# A Minibinder for a Pseudomonas GIY-YIG Protein

The target is a GIY-YIG domain-containing protein from Pseudomonas.

Target sequence: MSIQQSLRDYEIALCAAARRVVAEGQKWASDVPQDAGVYVLWKDASPVYVGETSSLRSRMRDLTRVENHTFARITCEQFSIALADKVGLLGVLSKTYTLSFILVPFGRKEVEEFLILRWRSSLFNKPTTRLMKGTQYSWVSAIVSSPEASLI

Its site combines a helical stretch from Gln5 to Ala16, another around Arg118 and Trp119, and nearby strand and loop residues, including Pro47 and Arg19. The binder is a helical, 73-residue minibinder.

Starting sequence: MSNEERRFELYKKFAKESFSDEASHKVFELLDKVSDKLPPEKADKFFDLLEKNAGKLSVDSVNKLFELADKLS

Predicted structure:
Amino acid sequence: MSIQQSLRDYEIALCAAARRVVAEGQKWASDVPQDAGVYVLWKDASPVYVGETSSLRSRMRDLTRVENHTFARITCEQFSIALADKVGLLGVLSKTYTLSFILVPFGRKEVEEFLILRWRSSLFNKPTTRLMKGTQYSWVSAIVSSPEASLI
Amino acid sequence: MSNEERRFELYKKFAKESFSDEASHKVFELLDKVSDKLPPEKADKFFDLLEKNAGKLSVDSVNKLFELADKLS
């Protein structure tokens, strides 16, 4: 099994994973495991944010706190919500976004980087340092572009 | 709906299908091709065709659909 097939399999698994409404109630993330993984925020069908974390549950709690997660600040900016208006933020998050995740015990940063490159036009994510420098990293480009998808 | 939004809808649908790994990978690649290479009207018709036949796709049928996508682009 190649690295390329493994990264594609993670992409497929994230697309299939159950999507939950963000911040739907105080216990919306209580059953999320504390394990390492990758998560995706969706608006309707389209991904808008990809993240990796050593603890999925801890990171999900961070999503509703502007001091702890960039996406919360982005949401406040996009919807003109005062940073102190927690009720307003929770209302918008639960109305607008869903979330799915997969467990990734090893290589979660590589999975995140792969998805950011593949899904870049839909995502709010800031470019990686490599992307900001305009450098194509050969190992990532080879993984993404070597299947027949290069015809795209 | 844009080609990209439709592609992600079909990613979700096809990710849940019981394909072989090879067929699943090729279906995602075909969705990418349709999204990127076909104008919206042709892409919509192609996505409709793929969605209608979701349970019947094989590596061979996906390869034939790649050829059709090339002719339509």

All structures and effects on binding described here are computed, not measured. Each variant is compared with the parent sequence, the best design up to that point.

## 1. E4K and F8R

In the binder's first helix, Glu4 hydrogen-bonds to target Ser121, and Phe8 rests against target Ser46, Pro47 and Trp119. The modeling suggests that E4K with F8R greatly loosens binding. No reliable pose emerges. A charged arginine may be a poor substitute for a ring beside proline and tryptophan.

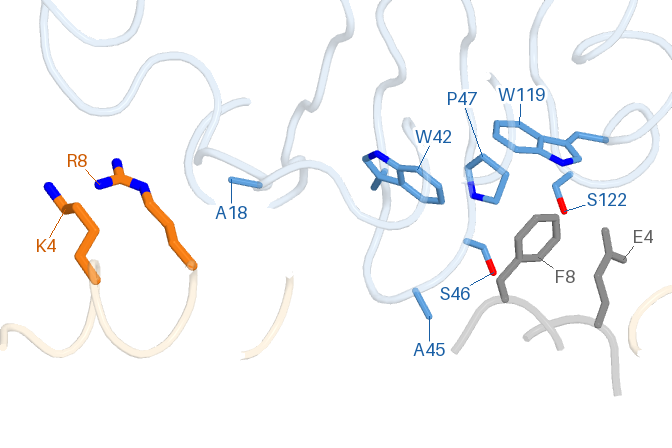
F8R and E4K overlaid on the parent's pose near target Pro47, Trp119 and Ser122, with old side chains gray, new ones orange and target residues blue. In every panel, a dashed line is a polar contact in that particular model; the description keeps to bonds found in a majority of the models.

## 2. E4R, E5R and E29L

Besides replacing Glu4, this variant changes binder Glu5, which grazes target Ala45 and Ser46, and second-helix Glu29, which meets target Pro147 and Ala149. The predicted verdict is much worse binding. The binder cannot be placed with confidence, leaving the cause unresolved.

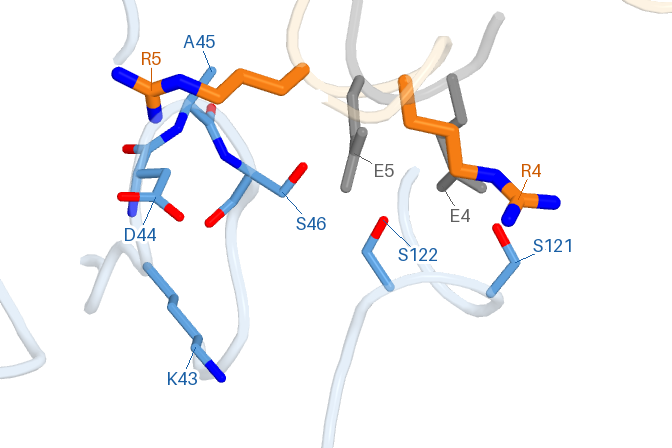
E4R and E5R overlaid on the parent's pose near target Asp44, Ser46 and Ser121.

## 3. K12E, A15Y and K37M

Binder Lys12 lies against target Arg19, Ala15 nestles among target Ile12, Cys15 and Ala16, and Lys37 has no lasting contact. These swaps are predicted to reduce binding sharply. No dependable pose results. Glutamate should complement Arg19, so tyrosine crowding the alanine's niche is the likelier explanation.

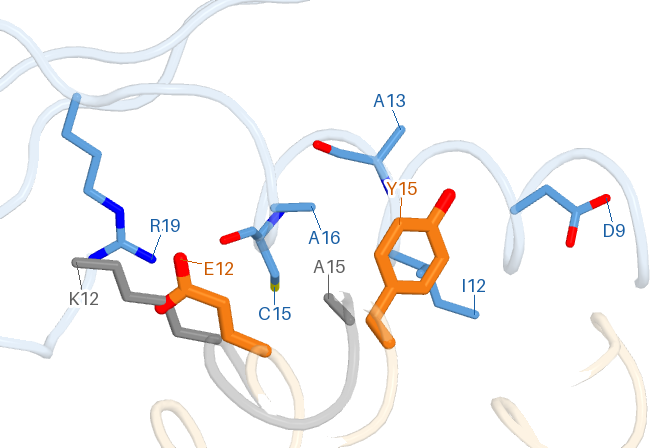
A15Y and K12E overlaid on the parent's pose near target Ile12, Cys15, Ala16 and Arg19.

## 4. K12R and S24K

Binder Lys12 touches target Arg19 despite their shared charge, while Ser24 only brushes target Ile12. What these swaps do, in the model, is boost binding. Binder Arg12 keeps the contact, and Lys24 now leans on the isoleucine, plausibly covering it with its hydrocarbon stem. Both swaps enter the parent sequence.

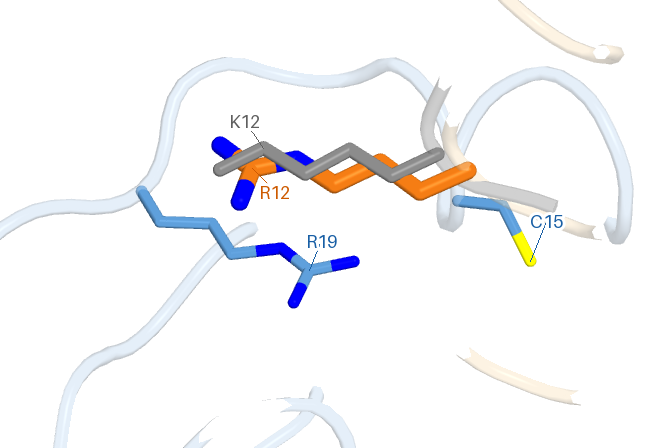
K12R beside target Cys15 and Arg19.

## 5. E5R and E22A

Binder Glu5 now sits near the like-charged target Asp44, and Glu22 makes no steady contact. The modeled complex suggests essentially unchanged binding. Binder Arg5 forms a salt bridge with the aspartate, but exposed ion pairs often repay little of the cost of displacing water. The parent stays.

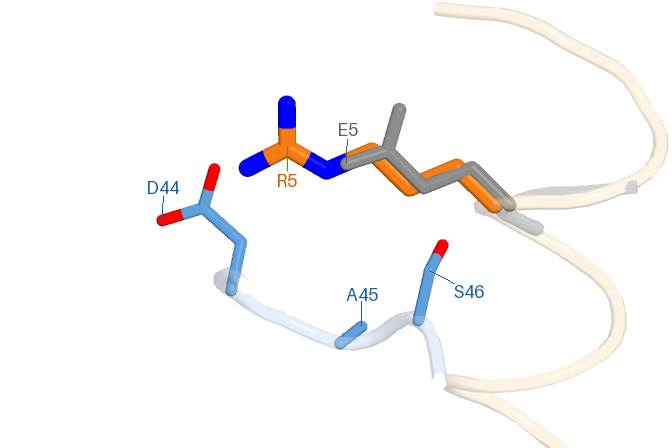
E5R beside target Asp44, Ala45 and Ser46.

## 6. A23E and E29H

Binder Ala23 has no regular partner, while Glu29 now forms a salt bridge with target Arg8 and touches target Ser150. The computed verdict is worse binding. Neither new residue holds a contact. Binder Asp32 picks up Arg8, apparently without making up for the lost acid.

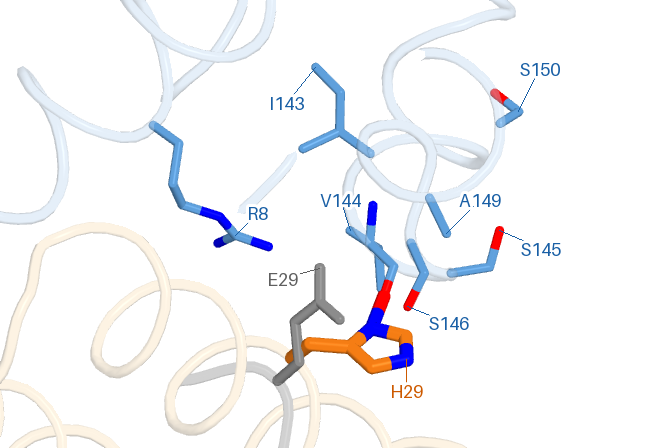
E29H near target Arg8 and Ser150.

## 7. F8L and N63R

Binder Phe8 contacts target Ser46, Pro47, Trp119 and Ser122, whereas Asn63, in the fourth helix, has no steady partner. The pair is expected to reduce binding greatly. No trustworthy pose is found. Both replacements of Phe8 accompany large losses, suggesting that hydrophobicity without the flat ring is insufficient, though neither is tested alone.

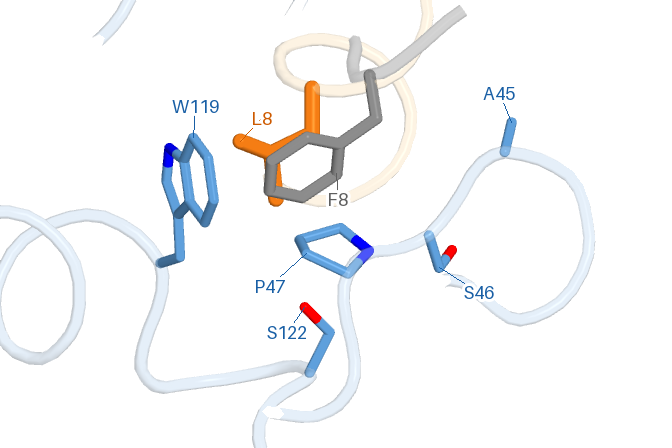
F8L near target Ser46, Pro47 and Trp119.

## 8. Y11S and D21N

Binder Tyr11 lies on target Cys15 and hydrogen-bonds to target Arg118, while Asp21 sits near the like-charged target Asp9. What these swaps do, by prediction, is leave binding about as it was, so the parent stays. Binder Ser11 scarcely reaches the cysteine, but Asn21 hydrogen-bonds to the aspartate. The pose shifts, bringing binder Phe28 and Asp32 to target Arg8, so gains may offset losses.

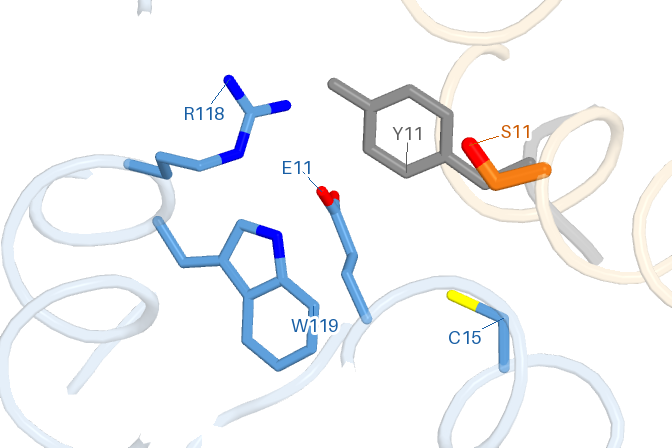
Y11S near target Cys15 and Arg118.

## 9. R12V and V62E

Binder Arg12 rests against target Arg19, and Val62 has no lasting target contact. The modeled complex suggests much looser binding. Binder Val12 only skims target Cys15 and Arg19, and Glu62 finds no partner. Valine is probably too short, and its branched shape also suits helices poorly.

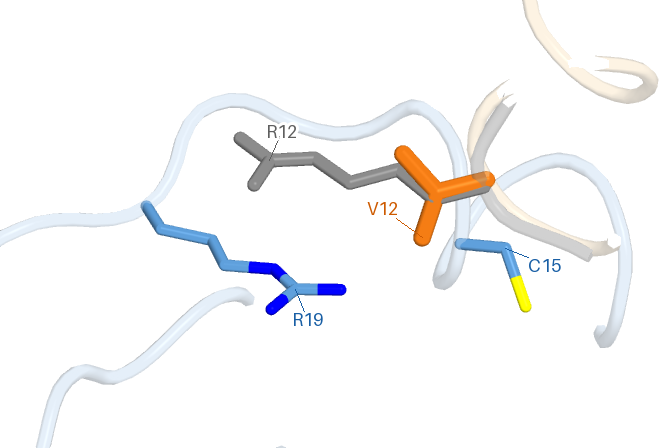
R12V beside target Cys15 and Arg19.

## 10. K16R and E29D

Binder Lys16 touches target Ala16, while Glu29 engages target Arg8 and Ser150. The predicted verdict is improved binding. Binder Arg16 adds a hydrogen bond to the alanine's backbone, Asp29 preserves the salt bridge, and His25 gains a backbone hydrogen bond with target Arg8. These added bonds may explain the gain, and both swaps are carried forward.

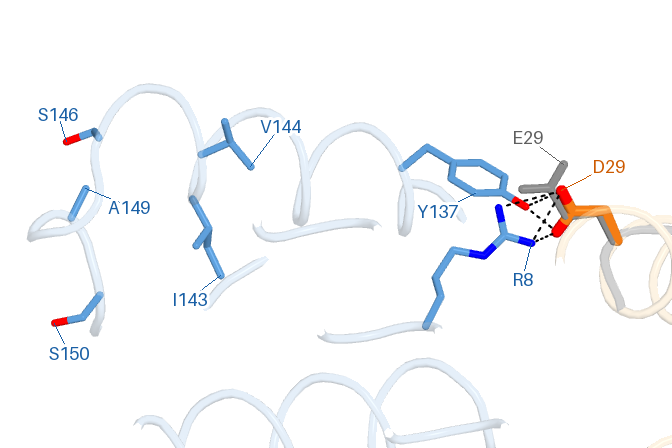
E29D near target Arg8 and Ser150.

## 11. E4L and R12V

Binder Glu4 hydrogen-bonds to target Ser121 and the backbone of Ser122, while Arg12 meets target Arg19. These swaps are predicted to reduce binding greatly. Leucine touches both serines but cannot hydrogen-bond through its side chain, and valine again falls short. Binder Arg16 also loses its backbone bond and approaches target Arg19. The recurrence of R12V makes it a suspect, without clearing E4L.

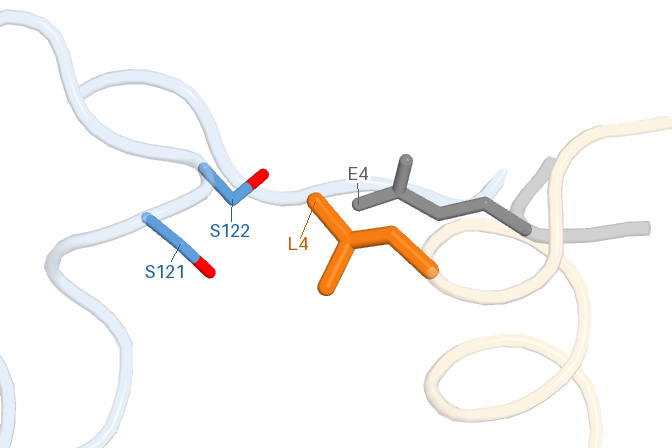
E4L beside target Ser121 and Ser122.

## 12. K24Y and D32Q

Binder Lys24 covers target Ile12, and Asp32 forms a salt bridge with target Arg118. What this pair does, computationally, is reduce binding sharply. Binder Tyr24 holds no contact, while Gln32 hydrogen-bonds to the arginine and touches target Ile152. In the shifted pose, binder Asp29 takes over the bridge, but Tyr11 loses Arg118 and His25 leaves Ile12. Lost packing and lost charge may both contribute.

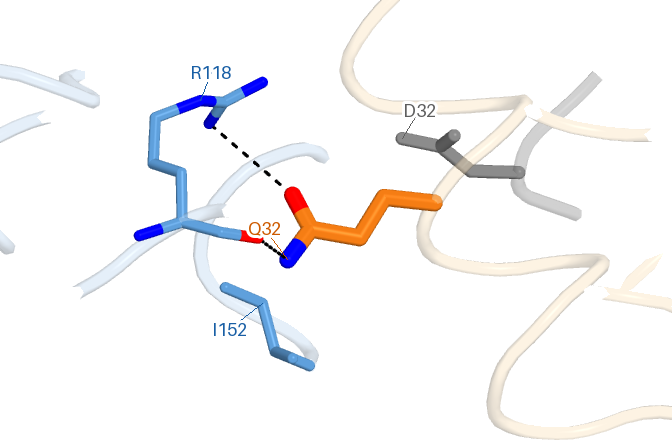
D32Q beside target Arg118 and Ile152.

## 13. E4N, D21S and A54K

Binder Glu4 bonds to target Ser121 and Ser122, Asp21 lies near target Asp9, and third-helix Ala54 has no steady contact. The modeled complex suggests tighter binding. The pose shifts: binder Asn4 hydrogen-bonds to Ser122, Ser21 lightly touches target Asp9 and Ile12, and Lys54 remains unpartnered. Relieving repulsion while keeping a polar contact may help. All three swaps join the parent sequence.

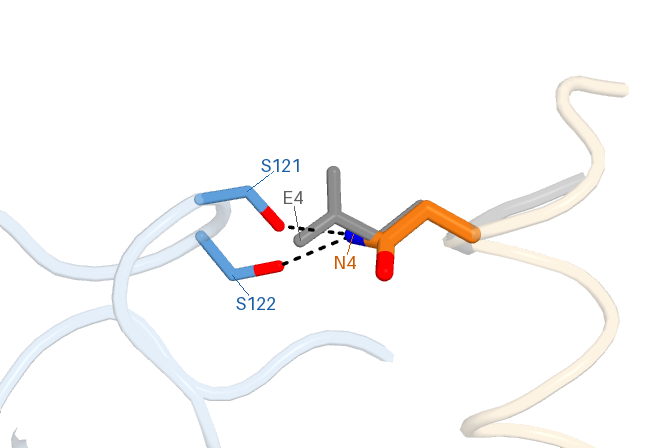
E4N beside target Ser121 and Ser122, with the old binder overlaid on the new pose.

## 14. R7M, P39N and D60E

Binder Arg7 sits near the like-charged target Arg118, while loop residue Pro39 and fourth-helix Asp60 lack regular partners. The computed verdict is worse binding. None of the replacements holds a contact. The binder shifts, gaining contact with target Ala45 and Ser46, but its Asn4, Tyr11 and His25 each lose an interaction. That movement may outweigh any relief of repulsion.

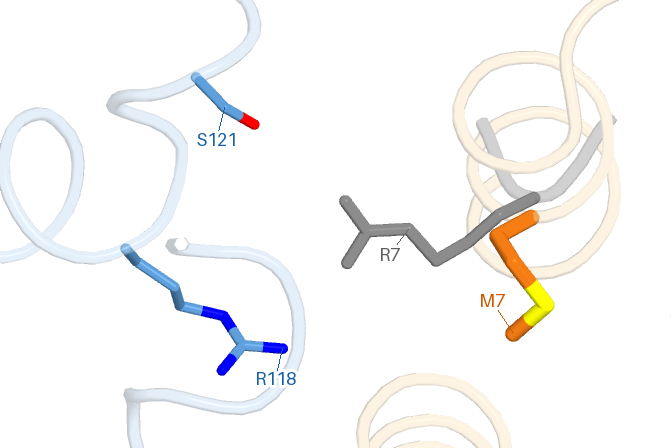
R7M near target Arg118 and Ser121.

## 15. Y11K, F66S and E67K

Binder Tyr11 engages target Cys15 and Arg118, Phe66 touches target Pro147, and Glu67 has no steady partner. These swaps are predicted to leave binding essentially unaltered, and are not kept. Binder Lys11 retains the cysteine contact and forms a salt bridge with target Glu11, but also nears Arg118. Binder Ser66 and Lys67 hold no contacts, while Asn4, Arg7 and Asp29 gain polar interactions that may compensate.

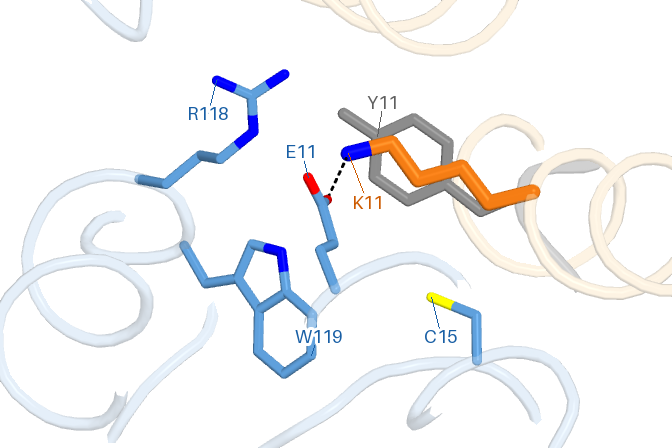
Y11K beside target Glu11, Cys15 and Arg118.

## 16. N63L and E67I

Neither binder Asn63 nor Glu67 regularly touches the target. What these swaps do, in the model, is leave binding much as it was. The pose shifts, but neither hydrophobic replacement finds a partner, which probably explains the absence of a gain. The parent stays.

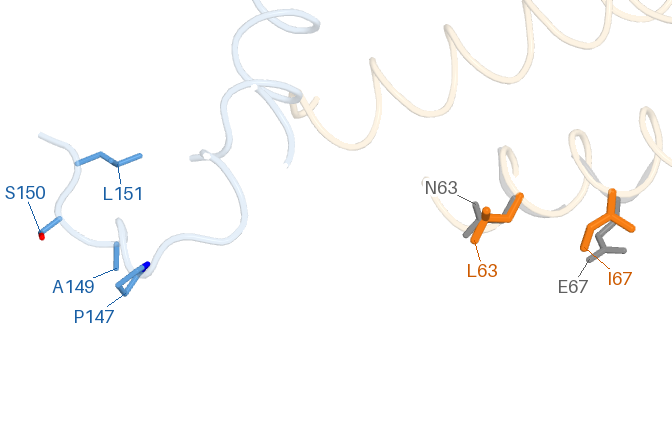
N63L and E67I near target Pro147, Ser150 and Leu151.

## What the target wants

The best design is variant 13, carrying E4N, K12R, K16R, D21S, S24K, E29D and A54K. Its modeled interface is confident, and it is predicted to bind far better than the starting design.

Final sequence: MSNNERRFELYRKFARESFSSEAKHKVFDLLDKVSDKLPPEKADKFFDLLEKNKGKLSVDSVNKLFELADKLS

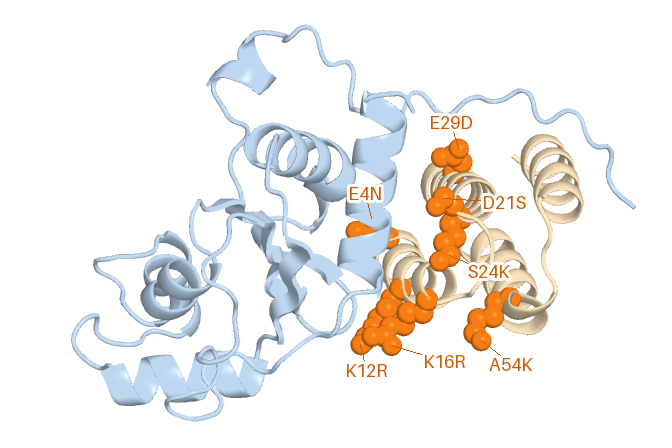
The final complex, with the target pale blue, the binder pale orange and side chains that differ from the start as orange spheres.

Because the swaps come in groups, individual preferences remain inferences. On the binder's first helix, the predictions favor an aromatic ring at position 8 against target Pro47 and Trp119, a small residue at 15, and a neutral hydrogen-bonding side chain at 4. They also favor arginines at 12 and 16, reaching target Arg19 and the Ala16 backbone respectively. Position 11 appears more tolerant.

On the second helix, they favor lysine at 24 against target Ile12, acids at 29 and 32 for target Arg8 and Arg118, and an uncharged residue at 21 near target Asp9. Binder His25 and Phe28, never varied, pack along the target's helix around Ile12.

The predictions discourage bulk at binder position 15, valine at 12, and losing the ring at 8 or either arginine-facing acid. Nor do they favor judging by charge alone: a new salt bridge can bring no gain, and like-charged neighbors persist in the best design.